Student: The target is a Knr4/Smi1-like domain-containing protein from Pseudomonas: MNFFIKIENRQNFTYPKEFINTISTTPPIDIEPWWFIVFEEGDVNSWYDTLKKLYPKRELIPFAKFNANDDIACFDGDDNSGNPKVLIIHAYASEGWEHHGSYNNFSEWLTKAIKTHQEWEEEE

The starting design is a 67-residue minibinder: QFSEYAERLLRFANYWALFTDDPEIIRELARLFLEFANEVANGEFPDDKAIRKRYLQKRREIKALFQ

Backbone model:
């Protein structure tokens, strides 16, 4: 069962298949310090509402949060291609200063997240 | 003092628990978390580096349950 998918049914947005496969695969993927927002009940909807209040000109579909800061990985909800861009949003930054980077799609973000995890795990 | 690592291990264990219905694995996840949480609460670590090392070991033990 998918534990986080409420946004897809409320919007014209479609989650990319690789994201769904990644979070549904057993055993689960470990990409700490990134955490998929499926760990906490209602987190996707809660962060969606928070980001909409903070950045009302954006349609942000949050899917992962970084441990060490307030960076949130979001699909661009205005990208209806089925393989949306990923935006890194520094939550609670003043409006206009929140965008900390982007990736062309989920696969590119995930590749970086896996590399970041490997480096984090191997800290001396 | 209470460490964020105990909260992180709970989150990790709860996430991995979603991927099993085996009550034996669920009990072992709880045991591994409680062991670590008690070690932190009892002040058994000299510094944050030691806590991190134990945290990473517990994550590996949890992953091993799903081999």
């Amino acid at each position: 069962m998918n534990f986080f998918i409420k946004i897809e049914n409320r919007q014209n947005f479609t989650y990319p298949k690789e994201f769904i496969n990644t979070i549904s695969t057993t055993p689960p993927i470990d990409i700490e310090p990134w955490w998929f927002i499926v760990f906490e009940e209602g987190d996707v909807n809660s962060w969606y509402d928070t980001l909409k209040k903070l950045y009302p000109k954006r349609e942000l579909i949050p899917f992962a949060k970084f441990n060490a800061n307030d960076d949130i990985a979001c699909f661009d909800g205005d990208d209806n291609s089925g393989n949306p861009k990923v935006l890194i949003i520094h939550a609670y930054a003043s409006e206009g200063w929140e965008h900390h980077g982007s990736y062309n799609n989920f696969s590119e973000w995930l590749t970086k997240a896996i590399k970041t995890h490997q480096e984090w795990e191997e800290e001396e | 003092q209470f460490s964020e690592y105990a909260e992180r291990l709970l989150r990790f264990a709860n996430y991995w628990a979603l991927f099993t219905d085996d009550p034996e694995i669920i009990r072992e996840l709880a045991r591994l978390f409680l062991e670590f949480a008690n070690e932190v609460a009892n002040g058994e670590f000299p510094d944050d580096k030691a806590i991190r090392k134990r945290y990473l070991q517990k994550r590996r033990e949890i992953k091993a349950l799903f081999q």

Where do they meet?

Tutor: Binder helix 1 lies against target Pro27, Pro28, Trp35 and Phe39. Helix 3 faces target Trp120 and the acidic Asp30, Glu32, Glu121 and Glu123. All structures and binding effects here are computed, not measured.

Student: What does Y15M/R52D do to the binder?

Tutor: It is predicted to diminish binding sharply. In helix 1, Met15 keeps the tyrosine's contact with target Phe39 but loses Pro28. In helix 3, Asp52 gives up the arginine's hydrogen bond to the target Trp120 backbone and its contact with Glu123. Either edit could be responsible.

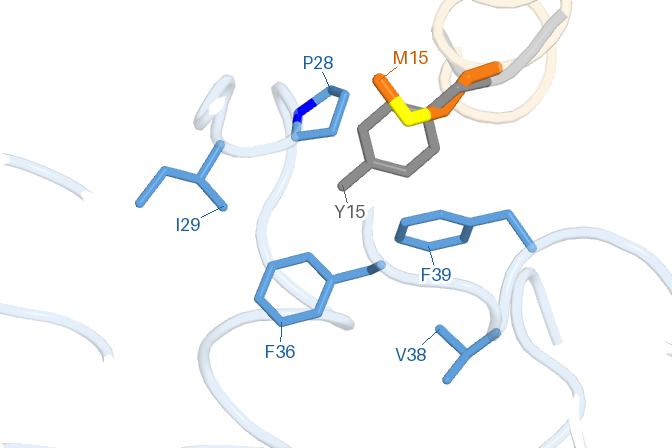
Y15M, with the old side chain gray, the new one orange, and target residues including Pro28 and Phe39 blue. Each close-up shows one of several predicted models, with close polar atoms joined by dashes; only those that persist from model to model count as bonds in the text.

Student: And W16H/F19S?

Tutor: This variant is expected to reduce affinity. In helix 1, His16 retains target Pro27, Ser19 trades Thr25 for Pro27, and both lose Pro28. Large aromatic rings probably cover this proline-rich loop better.

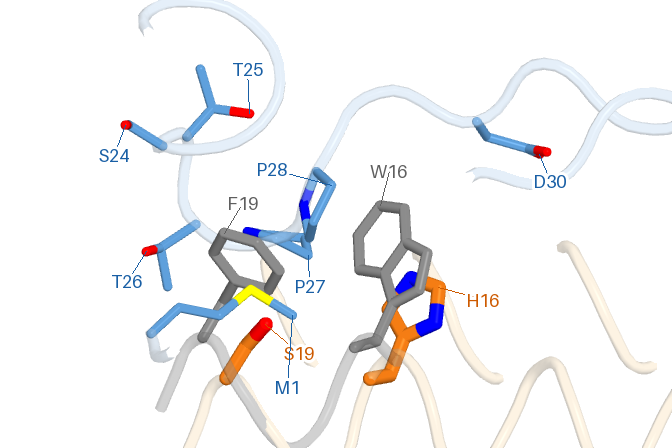
W16H/F19S beside target Thr25, Thr26, Pro27 and Pro28.

Student: What about Y55H?

Tutor: It is expected to reduce affinity greatly. Binder Tyr55, in helix 3, hydrogen-bonds to target Glu32 and rests against Trp120. Histidine only grazes Trp120, and seems too short to replace the hydroxyl's bond.

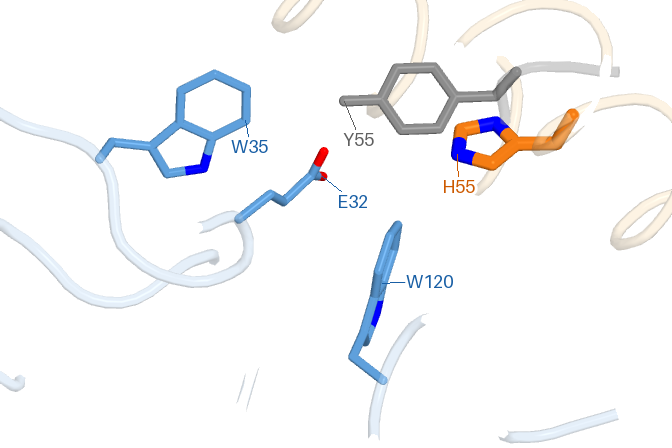
Y55H near target Glu32 and Trp120.

Student: How does K63A fare?

Tutor: It is predicted to diminish binding severely. Binder Lys63, further along helix 3, forms salt bridges with target Asp30 and Glu121. Alanine has neither the charge nor the reach for them.

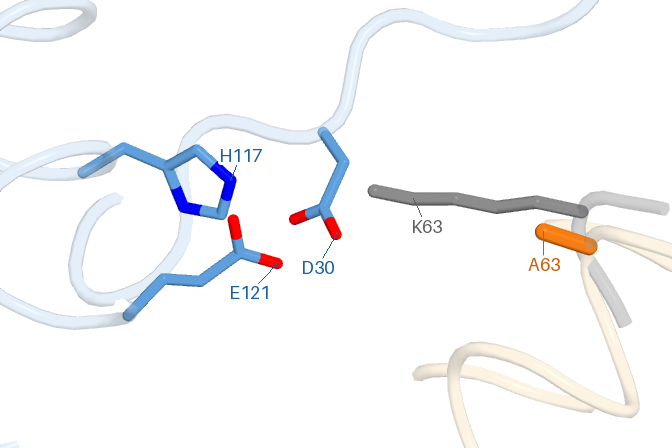
K63A near target Asp30 and Glu121.

Student: And K63R?

Tutor: Arginine is expected to reduce affinity, though less than alanine. Both salt bridges survive, while binder Arg52 loses contact with target Glu123. Charge apparently helps, but the local contacts don't explain the preference for lysine.

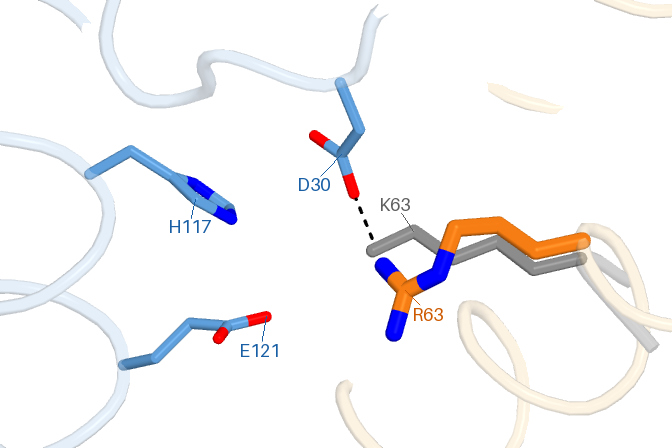
K63R near target Asp30, His117 and Glu121.

Student: What happens with R52K?

Tutor: This edit is predicted to diminish binding. Lys52 keeps the hydrogen bond to the target Trp120 backbone, adds packing there and forms a salt bridge with Glu123, so the contacts leave the decline unexplained.

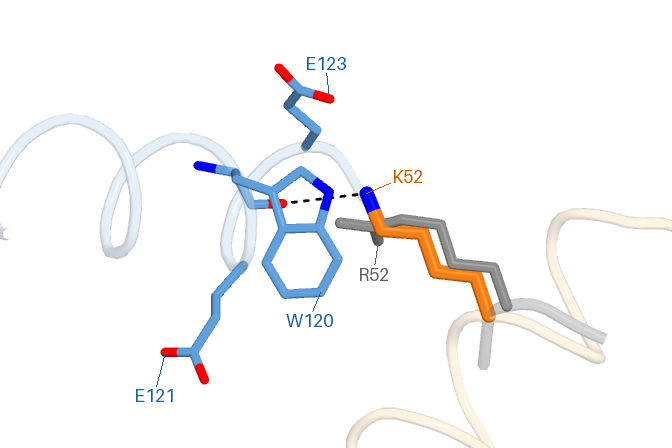
R52K beside target Trp120 and Glu123.

Student: What about F12K/K63E?

Tutor: The pair is expected to reduce affinity greatly, and the binder cannot be reliably placed on the target. Its Phe12, in helix 1, normally sits against target Asp30 and Trp35. Losing that ring may hurt, as may putting Glu63 opposite two acids.

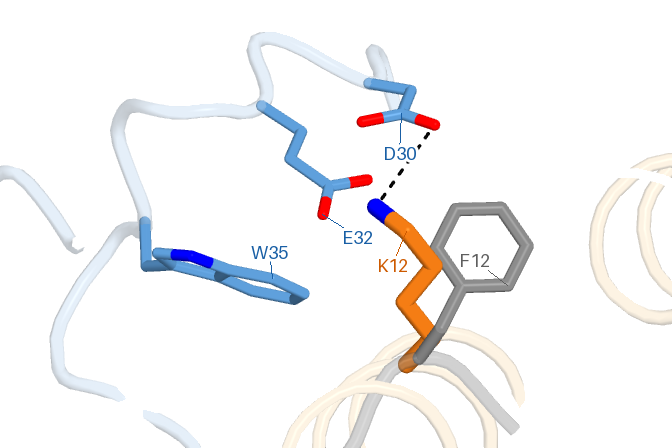
F12K with target Asp30, Glu32 and Trp35.

Student: And R59K?

Tutor: It is predicted to boost binding, and this variant becomes the parent sequence. In helix 3, Lys59 keeps the arginine's salt bridges to target Asp30 and Glu32 but drops the bridge to Glu121 and the packing against Trp120. The compact charged tip might fit the acid pair better, though the contacts alone don't explain the gain.

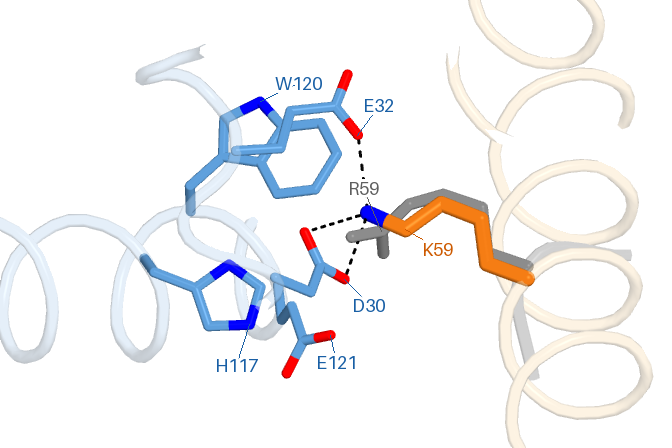
R59K among target Asp30, Glu32, Trp120 and Glu121.

Student: What does R8N/L56I do to that parent sequence?

Tutor: It is expected to leave affinity about unchanged, so neither edit is kept. In helix 1, Asn8 settles against target Trp35, which Arg8 only brushes. In helix 3, Ile56 keeps leucine's contact with target Trp120 and adds Glu121. Extra contacts need not mean improvement.

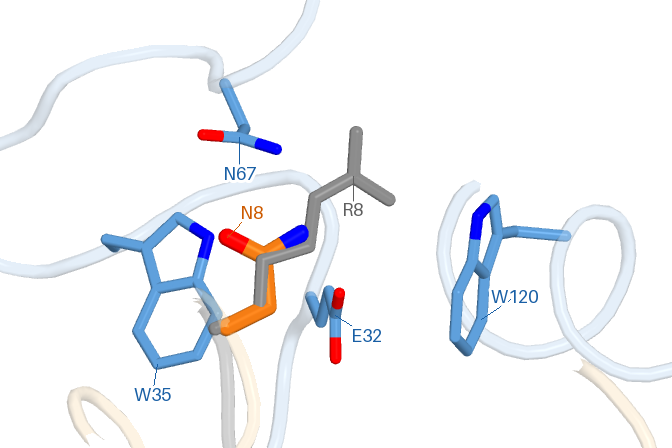
R8N near target Trp35 and Asn67.

Student: How about R11K/R52L?

Tutor: Together they are predicted to diminish binding. In helix 1, Lys11 leans on target Trp35 as arginine does. Leu52 touches target Glu124 but loses the hydrogen bonds that Arg52 now makes to the Trp120 and Glu123 backbones. That loss is a plausible cause, though it isn't isolated.

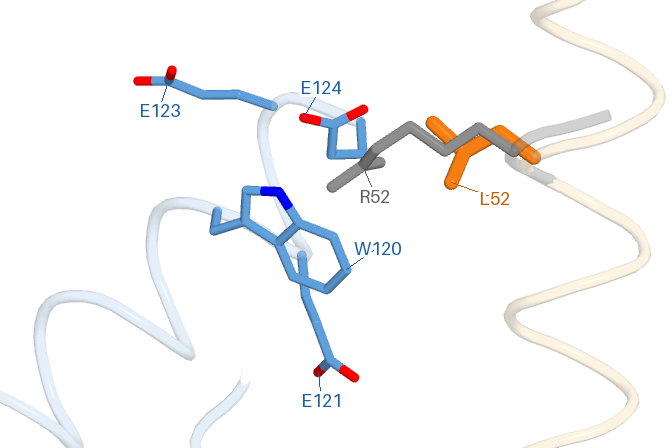
R52L beside target Trp120, Glu123 and Glu124.

Student: And L18V/K59N?

Tutor: This variant is expected to reduce affinity substantially. In helix 1, the shorter Val18 hardly reaches target Phe39, where leucine rests. Neutral Asn59 replaces the salt bridges with a hydrogen bond to target Glu32, and binder Tyr15 and Trp16 slip off Pro28. Both packing and charge may matter.

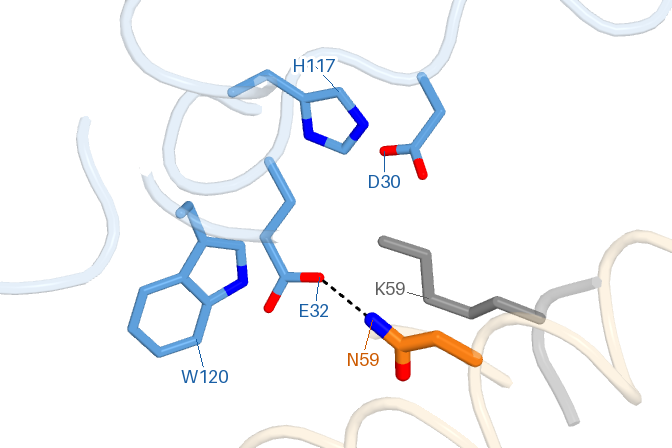
K59N near target Asp30 and Glu32.

Student: What comes of N14G/R52G?

Tutor: It is predicted to diminish binding. Binder position 14, in helix 1, has no lasting target contact before or after. Gly52 loses the bonds to the target backbone and merely skims Glu124. Glycine may also loosen either helix.

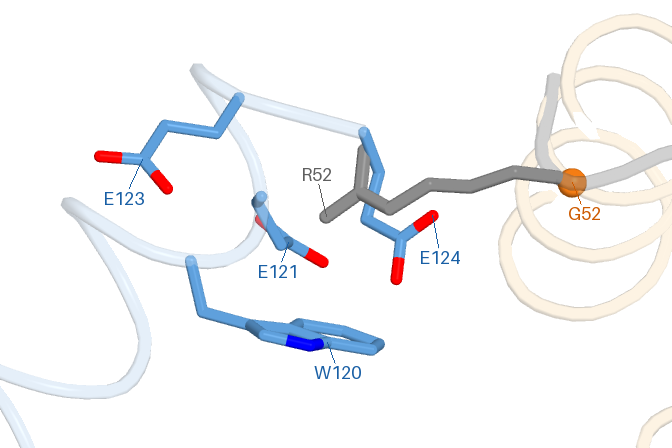
R52G beside target Trp120, Glu123 and Glu124.

Student: And W16L/K59Y?

Tutor: These edits are expected to reduce affinity sharply, and no dependable bound arrangement emerges. They remove the ring covering target Pro27 and Pro28 and the charge facing Asp30 and Glu32, but the new contacts are unknown.

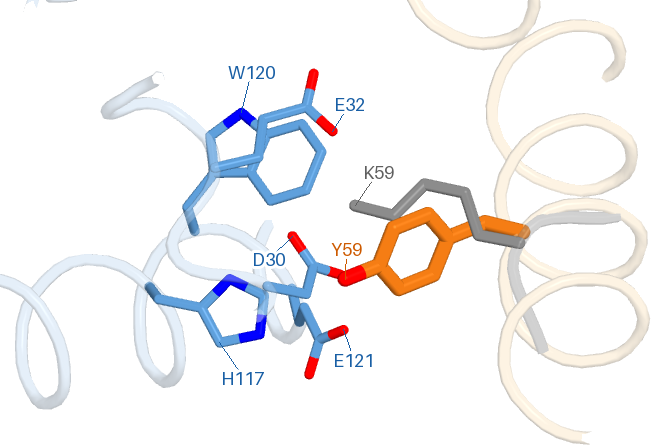
K59Y, laid onto the parent sequence's pose, near target Asp30, Glu32 and Trp120.

Student: What about W16D/L18K?

Tutor: The pair is predicted to diminish binding greatly. Asp16 keeps target Pro27 but loses Pro28, and Lys18 scarcely meets Phe39. Charged side chains probably suit this nonpolar surface poorly.

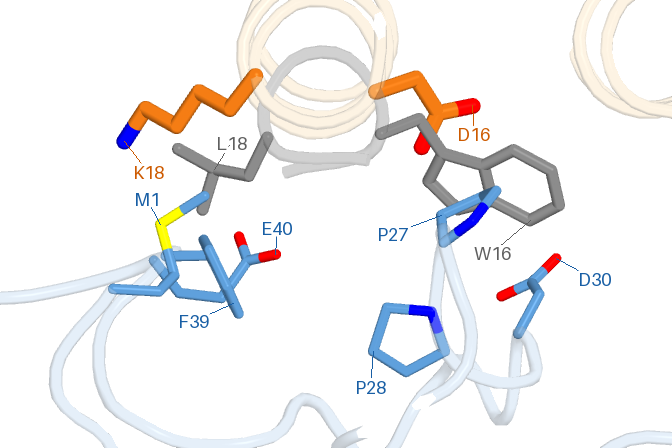
W16D/L18K beside target Pro27, Pro28 and Phe39.

Student: How does R8G/K59N fare?

Tutor: It is expected to reduce affinity severely. Gly8 loses arginine's faint contacts, and Asn59 again offers only a hydrogen bond to target Glu32. Both variants carrying K59N suffer badly, suggesting that the charge matters, although each includes another edit.

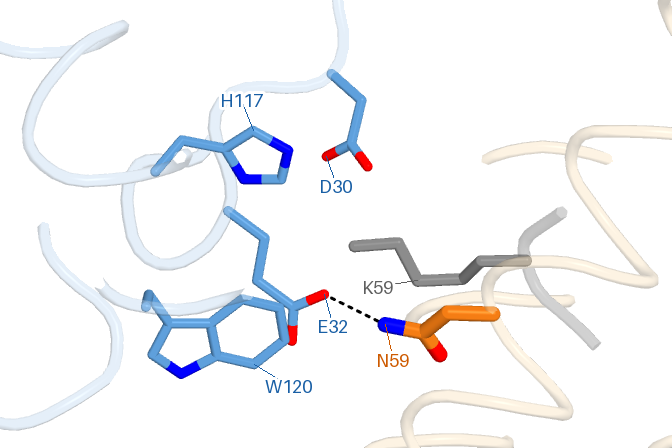
K59N among target Asp30, Glu32, His117 and Trp120.

Student: And R8N/Y15Q?

Tutor: This variant is expected to enhance affinity and becomes the parent sequence. Asn8 again lies against target Trp35, while Gln15 keeps Phe39 and exchanges Pro28 for Trp35. Amides can rest on aromatic faces, which may help here. The neutral result for R8N/L56I hints that Gln15 contributes, but neither edit is tested alone.

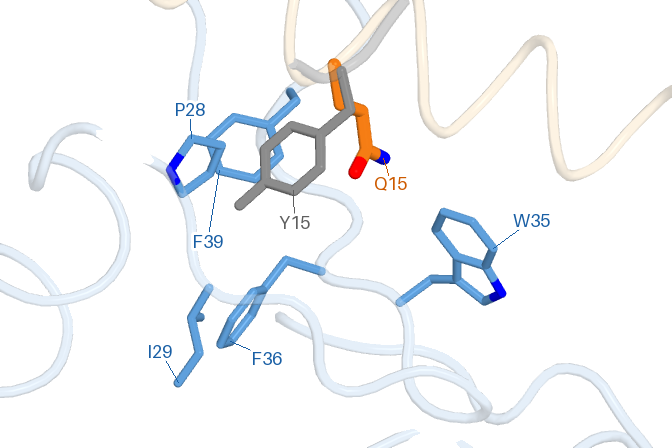
Y15Q near target Pro28, Trp35 and Phe39.

Student: Which design is best overall?

Tutor: The one carrying R8N/Y15Q/R59K, which is predicted to boost binding greatly over the start, with a confidently modelled interface: QFSEYAENLLRFANQWALFTDDPEIIRELARLFLEFANEVANGEFPDDKAIRKRYLQKKREIKALFQ

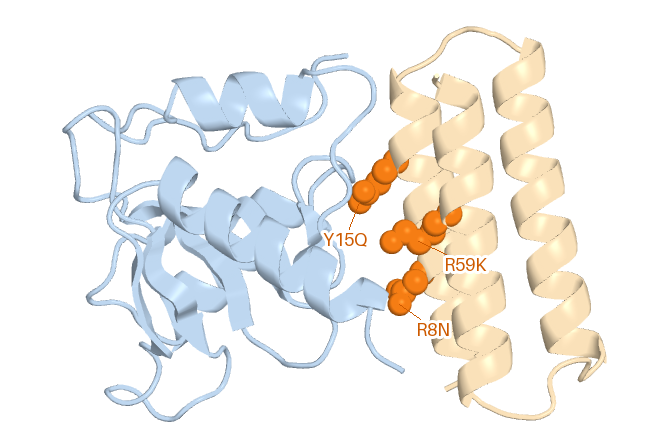
The final complex, with the target pale blue, the binder pale orange and the R8N/Y15Q/R59K side chains as orange spheres.

Student: So what does this target want from a binder?

Tutor: On helix 3, the predictions favor lysine over arginine at 59 and 63, where it pairs with the target's Asp30, Glu32 and Glu121 cluster. At 52 they prefer arginine, bonded to the target Trp120 backbone, so the two basic residues are not interchangeable. They also favor Tyr55 reaching target Glu32.

On helix 1, they favor large nonpolar side chains, with Trp16 and Phe19 over the target's proline loop and Leu18 against Phe39. Around target Trp35, the best design places Arg11, Phe12 and the amides Asn8 and Gln15. The evidence for this helix comes from paired edits, so individual roles are less certain.

The predictions argue against removing or reversing the positive charges on helix 3, shortening Tyr55 to histidine, and putting small polar or charged residues at binder positions 16, 18 and 19.